Client: The target is a DUF3768 domain-containing protein from Alphaproteobacteria: MPKAPKGSKQESCAKTPEEQTLIRIRTLNDHLRQSGQGGRIVITHGVSALGRGAFFQIRYAIAQHTRFTNDNDPHGAHDFGTLAYQNLQILWKIDYYDLEMEYHSIDPANSDITIRVLTIMLASEY

The starting design is a 63-residue minibinder: MSRREYAPIPFQDRDDGRIRYVLAYREVDDPDGDTWRLITDPSEYADRPDILALVARAVELSR

Computed backbone of the complex, before any changes:
Amino acid sequence: MPKAPKGSKQESCAKTPEEQTLIRIRTLNDHLRQSGQGGRIVITHGVSALGRGAFFQIRYAIAQHTRFTNDNDPHGAHDFGTLAYQNLQILWKIDYYDLEMEYHSIDPANSDITIRVLTIMLASEY
Amino acid sequence: MSRREYAPIPFQDRDDGRIRYVLAYREVDDPDGDTWRLITDPSEYADRPDILALVARAVELSR
Repeated sequence: MPKAPKGSKQESCAKTPEEQTLIRIRTLNDHLRQSGQGGRIVITHGVSALGRGAFFQIRYAIAQHTRFTNDNDPHGAHDFGTLAYQNLQILWKIDYYDLEMEYHSIDPANSDITIRVLTIMLASEY
Repeated sequence: MSRREYAPIPFQDRDDGRIRYVLAYREVDDPDGDTWRLITDPSEYADRPDILALVARAVELSR
């Protein structure tokens, strides 16, 4: 029997349900990170104390962040990162809660039942 | 003249996954809108028993 033809039925045309869930989570996280929409943004005292101009520069840098690696984003959700601002290390993360903000969300891919919280802090405060 | 809204805000510990709560506020009339800021020191609110009650609520929720 000859070899199977190349390109037929490649798995690249379909994602597993787990991959589809991760892509949805990542998409929602990127939207909040980039646009400030779809969640709540919280800043610590250390970030707030830097002043409004510094905060906008930090928010811009977070929105433009594209360097996600296995070391800094091992699950691929784009829900954590760090950046340098002047001589400070800034840390940001996204957490997922149920609508009452009492427990973790049971399905972070479902924005109808999830509240996203983006927290921005100095690394020294974490 | 800004008004502040105060509420407990959850934080998830990255290492152990526990949820704790810290009191935060936002400036209601700020055109930057929905950014919440953590309070730094409850003693700054000694003349605000309504805010201190929310601090106590955040501690209670964290238990």

Where do they meet?

Consultant: The binder's third strand pairs with the target strand running from Arg40 to Ile43. Its first two strands lie against the target's Lys93, Tyr97 and the loop from Met101 to His104, while a binder loop reaches the helix carrying the target's Arg52 and Phe56. All the structures and binding outcomes here are computed, not measured. Each mutant is compared with the template, meaning the best design so far.

Client: Tell me what W36I does to affinity for the target.

Consultant: It lowers predicted affinity sharply. The binder's Trp36, in the third strand, rests on the target's Arg40 and Val42 and makes backbone hydrogen bonds with Ile41 and Ile43. With isoleucine, no reliable bound arrangement emerges. The broad indole ring probably steadies this strand pairing in a way a smaller, branched side chain cannot.

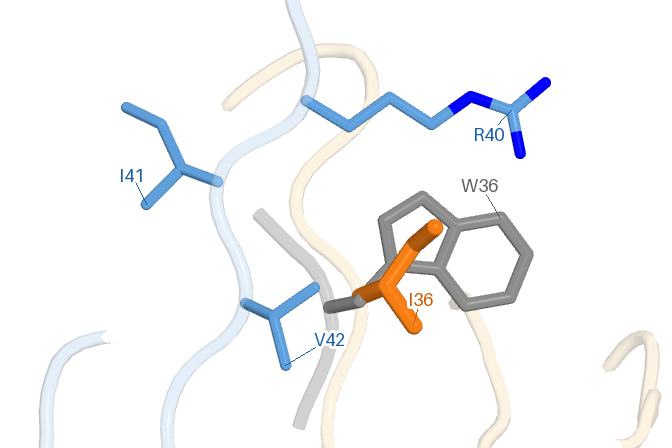
W36I beside the target's Arg40, Ile41 and Val42, with the old side chain gray, the new one orange and target residues blue. These views use one predicted model apiece and draw its polar contacts as dashes; a bond that most other predictions lack is treated as absent in the text.

Client: Does L38F raise, lower or preserve binding?

Consultant: It raises predicted binding, and this mutant becomes the template. Further along the same strand, leucine and phenylalanine both contact the target's Val42 and Thr44 and pair with the backbone of Ile43. Since the partners are identical, I infer that the flat ring covers this surface more fully.

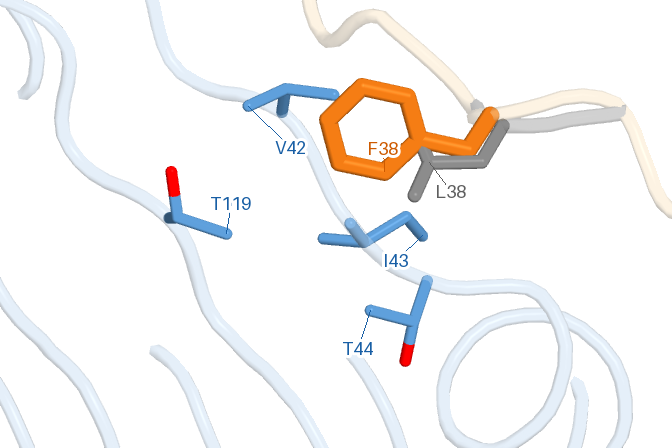
L38F with the target's Val42, Ile43, Thr44 and Thr119.

Client: Give me a call on P10A: keep, cut or indifferent?

Consultant: Cut; modelled binding is far worse. The binder's Pro10, in the first strand, sits against the target's Tyr97 and Met101, and the alanine mutant has no dependable pose. Proline offers both a nonpolar ring and a restrained backbone, and either might matter.

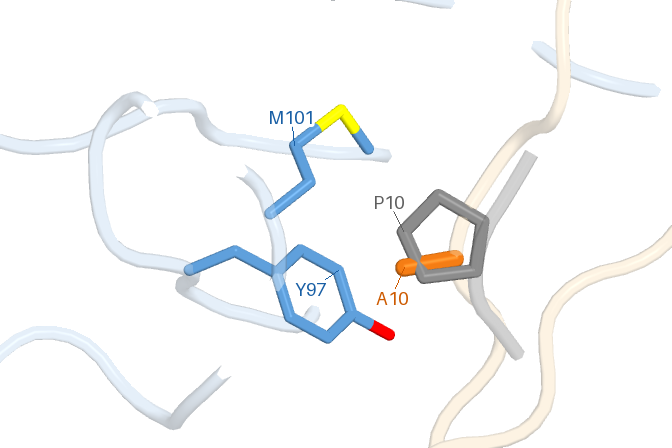
P10A with the target's Tyr97 and Met101.

Client: Does the A24V mutant gain or lose affinity?

Consultant: It loses a great deal of predicted affinity. The binder's Ala24, in the second strand, only grazes the target's Val42, yet valine leaves the complex without a convincing structure. So faint a contact explains little; there may simply be no room for two more methyl groups.

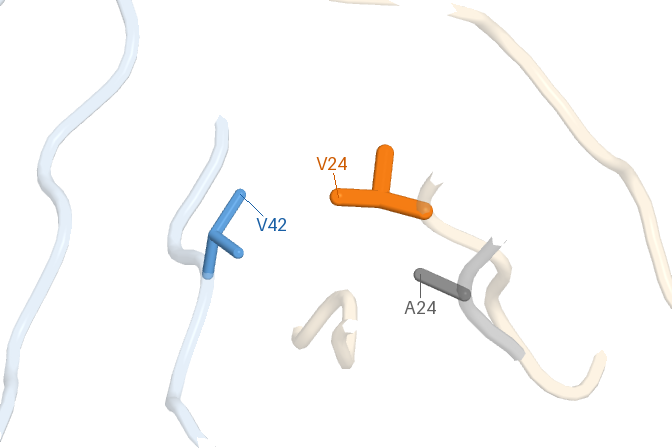
A24V with the target's Val42.

Client: Would the binder bind better or worse after P8I and Y21F?

Consultant: Better, by prediction, and both enter the template. Binder position 8 has no consistent target contact either way. In the second strand, Tyr21 touches the target's Met101 and hydrogen-bonds to the backbone of Met101 and Glu102; Phe21, lacking the hydroxyl, simply leans on Glu102. The binder's Thr40 also leaves the target's His45. Those hydrogen bonds appear dispensable, but the contacts don't explain the gain, and neither change can claim it alone.

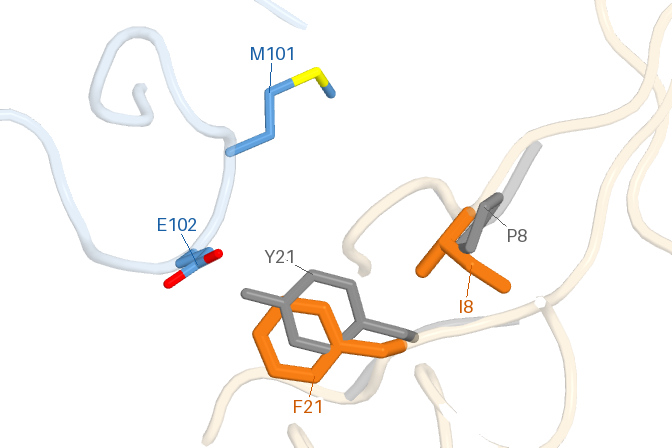
Y21F and P8I with the target's Met101 and Glu102.

Client: True or false: Q12T with T40D strengthens binding.

Consultant: True, predicted binding improves, and both carry forward. In the first strand, Thr12 retains Gln12's backbone hydrogen bonds to the target's Lys93 and Tyr97 and its contact with His104, gives up Asp95, and adds another hydrogen bond to Tyr97. In a binder loop, Asp40 reaches the target's His45, while the binder's Arg14 loses the target's Tyr126. Threonine suits strands and holds a hydroxyl close to the backbone, which may help, though either change could be responsible.

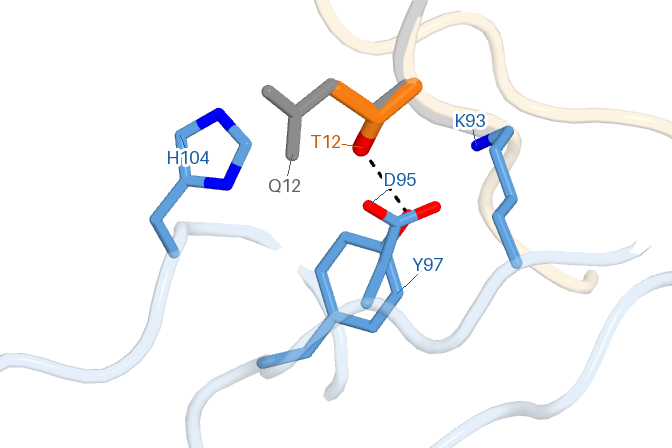
Q12T with the target's Lys93, Asp95, Tyr97 and His104.

Client: What do T12Q and F38L together do to affinity?

Consultant: They lower it in the prediction, so the template stands. Gln12 touches the target's Asp95 and His104 but lacks threonine's hydrogen bonds to Lys93 and Tyr97. Leu38 keeps the same partners as phenylalanine. Among other shifts, the binder's Asp30 loses a salt bridge to the target's Arg52. This fits the earlier preference for Phe38 without isolating position 12.

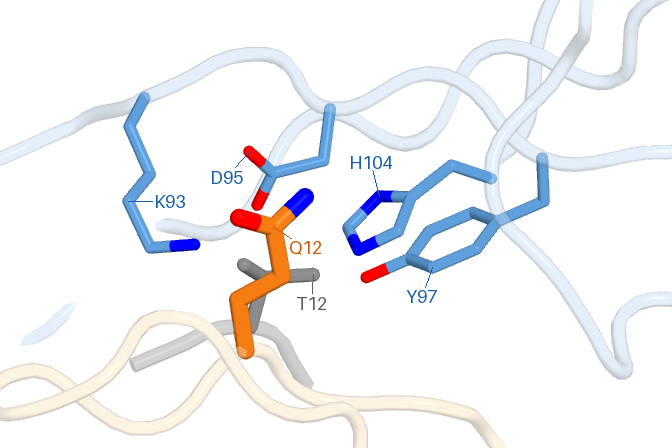
T12Q with the target's Lys93, Asp95, Tyr97 and His104.

Client: Indicate whether P10A, I19V, F38W and L61V together raise, lower or preserve binding.

Consultant: They lower computed binding greatly. Val19, in the second strand, keeps the target's Tyr97 and His104 but falls short of Tyr103. Ala10, Trp38 and the helix residue Val61 retain their predecessors' partners, so alanine at 10 can still reach the target. Elsewhere, the binder's Arg57 loses a salt bridge to the target's Glu102. P10A is a suspect, given its result alone, but the blame can't be divided.

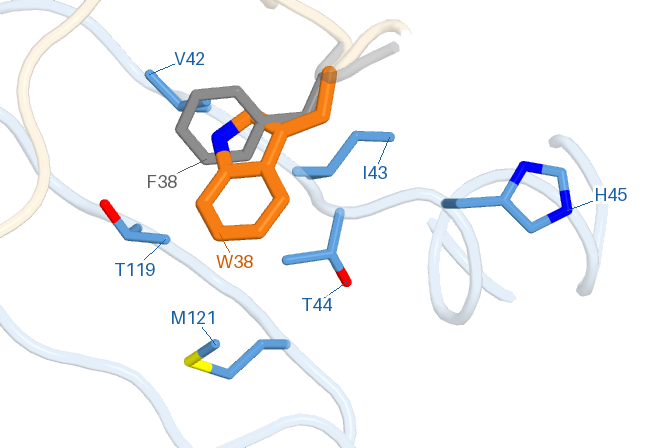
F38W with the target's Val42, Ile43, Thr44, His45, Thr119 and Met121.

Client: Keep, cut or indifferent on F11L, F21L, D30E and D32E?

Consultant: Cut; binding is expected to worsen. The binder's Phe11 lies against the target's Lys93, Thr119 and Met121, whereas Leu11 merely brushes Tyr97. Leu21 trades the target's Glu102 for a faint touch on Met101. In the binder loop, Glu30 loses the salt bridge to the target's Arg52, while Glu32 preserves its own. Losing two aromatic rings plausibly thins the packing, though no change is isolated.

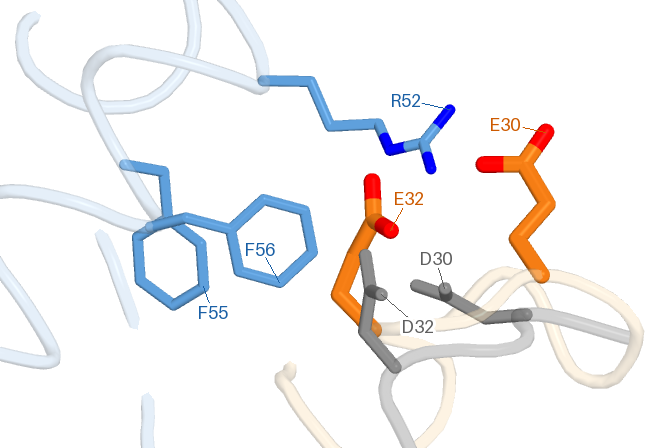
D32E and D30E with the target's Arg52, Phe55 and Phe56.

Client: Tell me whether the mutant with F11Y and R14E gains or loses affinity.

Consultant: It loses heavily in the prediction, with no trustworthy pose. Tyr11 adds a hydroxyl to the ring that meets the target's Lys93, Thr119 and Met121. Glu14 reverses the charge of a loop arginine that rests on the target's Phe80. Burying a polar group or losing arginine's affinity for aromatic rings could each be costly.

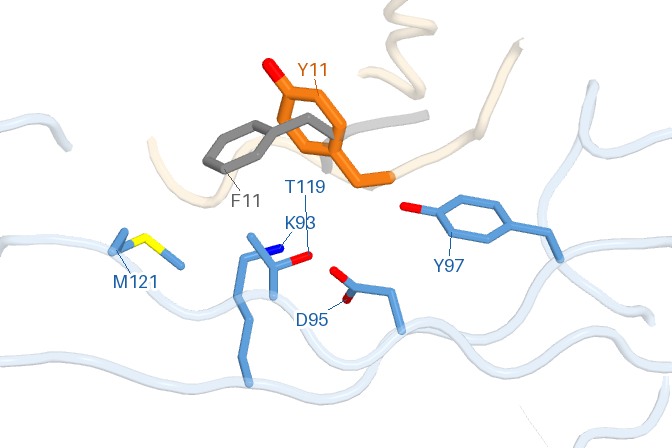
F11Y, laid onto the template's pose, with the target's Lys93, Asp95, Tyr97, Thr119 and Met121.

Client: Would binding be better or worse after I9F and D32A?

Consultant: Neither; it should be similar by prediction, and the template stays. In the first strand, Phe9 adds the target's Arg40 to isoleucine's contact with Val42. Ala32 still touches the target's Phe56 but cannot form the salt bridge to Arg52. Either both changes matter little, or a gain offsets a loss.

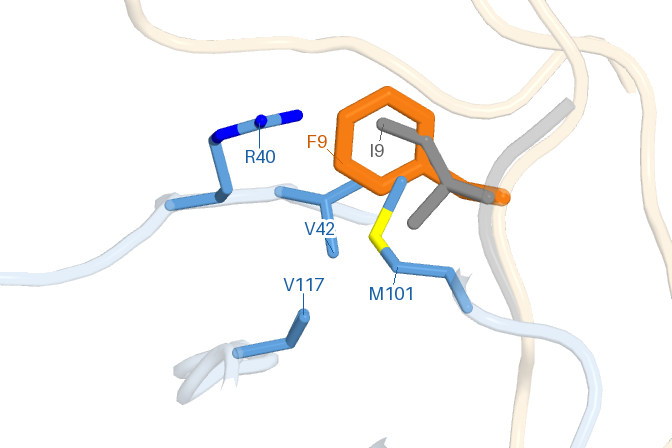
I9F with the target's Arg40, Val42, Met101 and Val117.

Client: True or false: R37A strengthens binding.

Consultant: False; predicted binding is essentially unchanged, so it isn't adopted here. The binder's Arg37 lies against the target's Ile43, while alanine only skims Val42, Ile43 and Ser48. The long, charged side chain seems to add little to the third strand's hold.

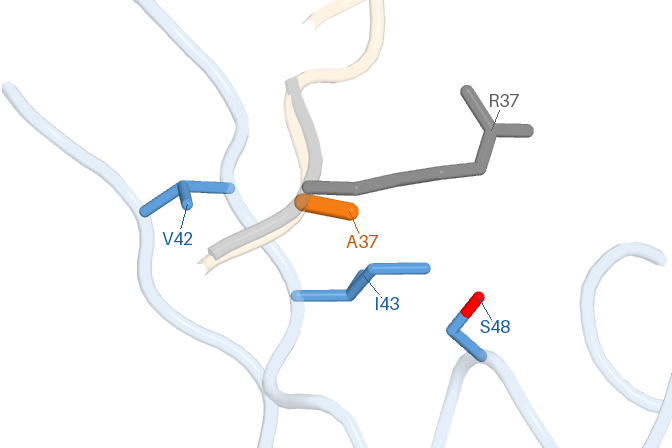
R37A with the target's Val42, Ile43 and Ser48.

Client: Tell me what I19A with F38M does to affinity.

Consultant: It lowers modelled affinity sharply. The binder's Ile19 nestles against the target's Tyr97, Tyr103 and His104, while alanine scarcely reaches Tyr97. Met38 keeps phenylalanine's partners with a more flexible side chain. Leaving that aromatic cluster uncovered is a likely cost, but methionine may contribute too.

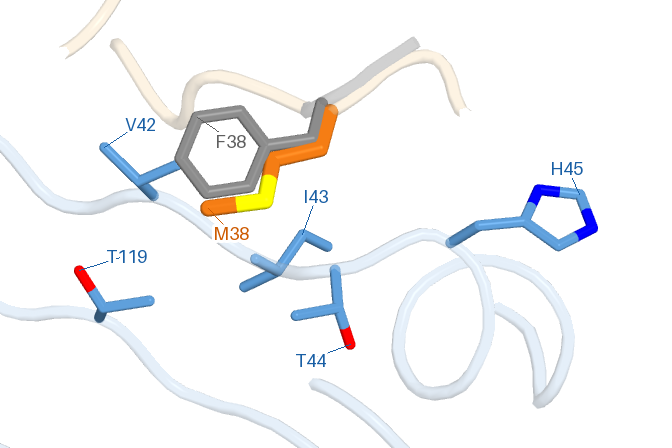
F38M with the target's Val42, Ile43, Thr44, His45 and Thr119.

Client: Do S2T and D40E raise, lower or preserve binding?

Consultant: They preserve predicted binding, and neither is retained. Binder position 2 has no lasting target contact before or after. The longer Glu40 adds a hydrogen bond to the target's His45, while the binder's Arg57 and Leu61 lose touch with the target's Glu102. An extra hydrogen bond need not bring a net gain, perhaps because water competes for it.

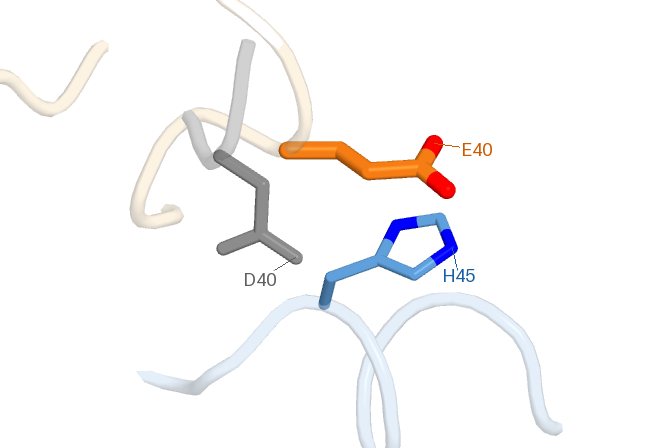
D40E with the target's His45.

Client: Give me a call on D30M, R37A, D41P and P49D.

Consultant: Keep; computed binding improves, and all four join the template. Met30 gives up the salt bridge and only grazes the target's Arg52, Ala37 contacts Ile43, and Pro41 brushes His45. Asp49 makes no regular contact. New contacts arise elsewhere: the binder's Thr35 with the target's Ile41, Pro42 with Glu125, and Arg48 with the backbone of Glu102. Meanwhile, the binder's Asp40, Arg57 and Leu61 lose theirs. Moving prolines may reshape the loop helpfully, but the credit belongs to the set.

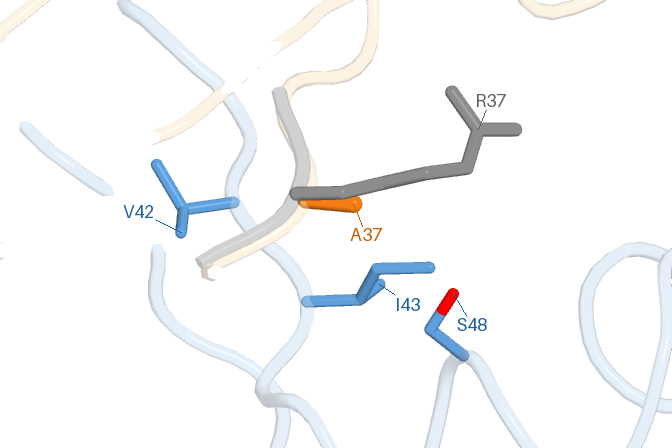
R37A with the target's Val42, Ile43 and Ser48.

Client: Does the mutant with R14P and I39L gain or lose affinity?

Consultant: It loses much of its predicted affinity and has no credible bound pose. The binder's Arg14 rests on the target's Phe80 and Tyr126, while Ile39 hardly touches His45. Proline removes arginine's reach and constrains the loop, making it the likelier cause, although Arg14 is again changed alongside another residue.

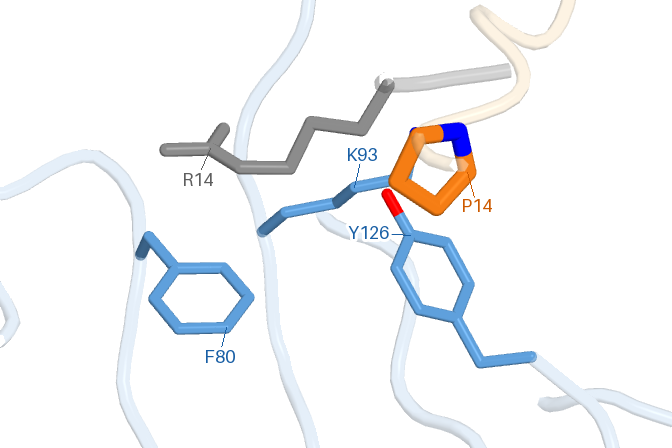
R14P, laid onto the template's pose, with the target's Phe80, Lys93 and Tyr126.

Client: Would the binder do better or worse after R48T?

Consultant: Much worse, in the model. From its loop, the binder's Arg48 hydrogen-bonds to the backbone of the target's Glu102 and lies against Tyr103. Threonine holds neither, the pose shifts, and the binder's Phe21 also loses Glu102. Arginine's length and guanidinium group apparently anchor this side of the interface.

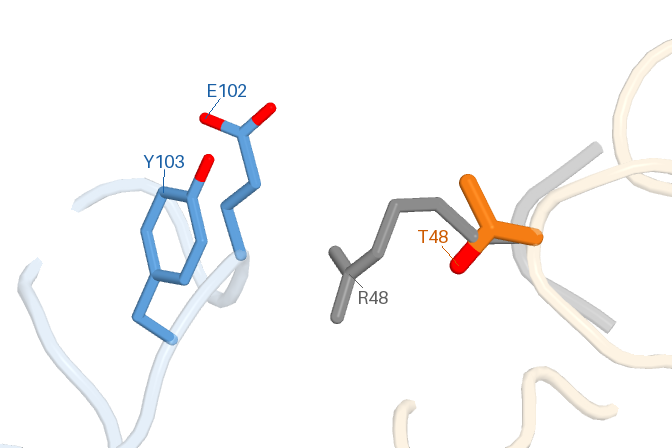
R48T with the target's Glu102 and Tyr103.

Client: True or false: M30E, T35V, P41D and L52A together strengthen binding.

Consultant: False; expected binding stays about level, and the template is unchanged. Val35, similar in shape to threonine, keeps the target's Ile41, Ile43 and Phe55. Glu30 only skims the target's Arg52, as methionine does, and neither Asp41 nor the helix residue Ala52 engages the target steadily. These binder positions seem tolerant, unless their effects cancel.

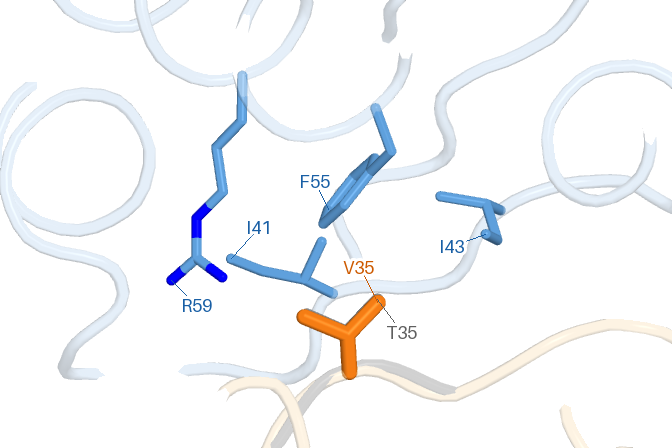
T35V with the target's Ile41, Ile43, Phe55 and Arg59.

Client: What does F38Y do to affinity?

Consultant: It lowers predicted affinity, so Phe38 stays. Tyrosine keeps the contacts with the target's Val42 and Thr44 and the backbone pairing with Ile43, though the binder's Phe21 loses the target's Glu102. The local contacts don't explain the drop; the added hydroxyl may be crowded or lack a partner.

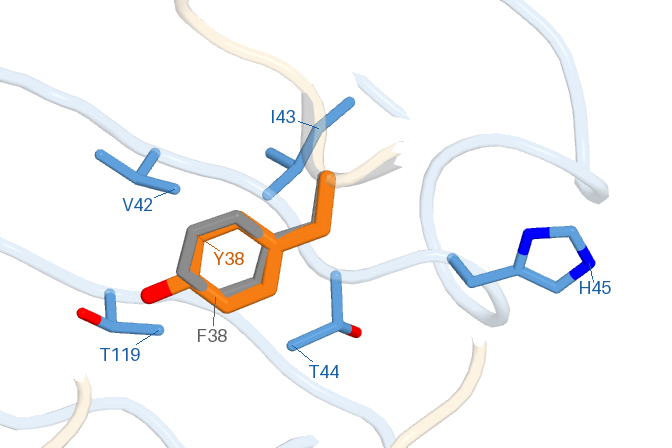
F38Y with the target's Val42, Ile43, Thr44, His45 and Thr119.

Client: Which design comes out best overall?

Consultant: The one carrying P8I, Q12T, Y21F, D30M, R37A, L38F, T40D, D41P and P49D. It is predicted to bind far better than the start, with a confidently modelled interface.

Its sequence is: MSRREYAIIPFTDRDDGRIRFVLAYREVDMPDGDTWAFIDPPSEYADRDDILALVARAVELSR

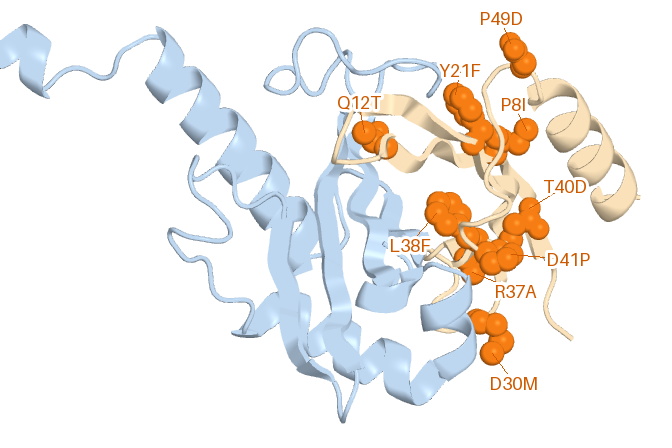
The final complex, with the target pale blue, the binder pale orange and side chains that differ from the start as orange spheres.

Client: So what does this target want from a binder?

Consultant: The predictions favor a strand paired with the target's Ile41 and Ile43, with binder Trp36 and Phe38 covering Val42. At 38, phenylalanine beats both leucine and tyrosine. Around the target's Tyr97 and the loop from Met101 to His104, they favor binder Pro10 and a long hydrogen-bond donor, Arg48.

The evidence from combined changes is less direct. It supports binder Phe11 against the target's Thr119 and Met121, Thr12 hydrogen-bonding to Tyr97, Arg14 on Phe80 and Tyr126, a bulky nonpolar Ile19 at the aromatic cluster, and Phe21 beside Glu102.

Binder positions 30, 35, 37 and 41 look more forgiving, and salt bridges to the target's Arg52 seem individually expendable. The predictions argue against shrinking binder residues 10, 36 or 48, enlarging Ala24, or adding a hydroxyl to Phe38.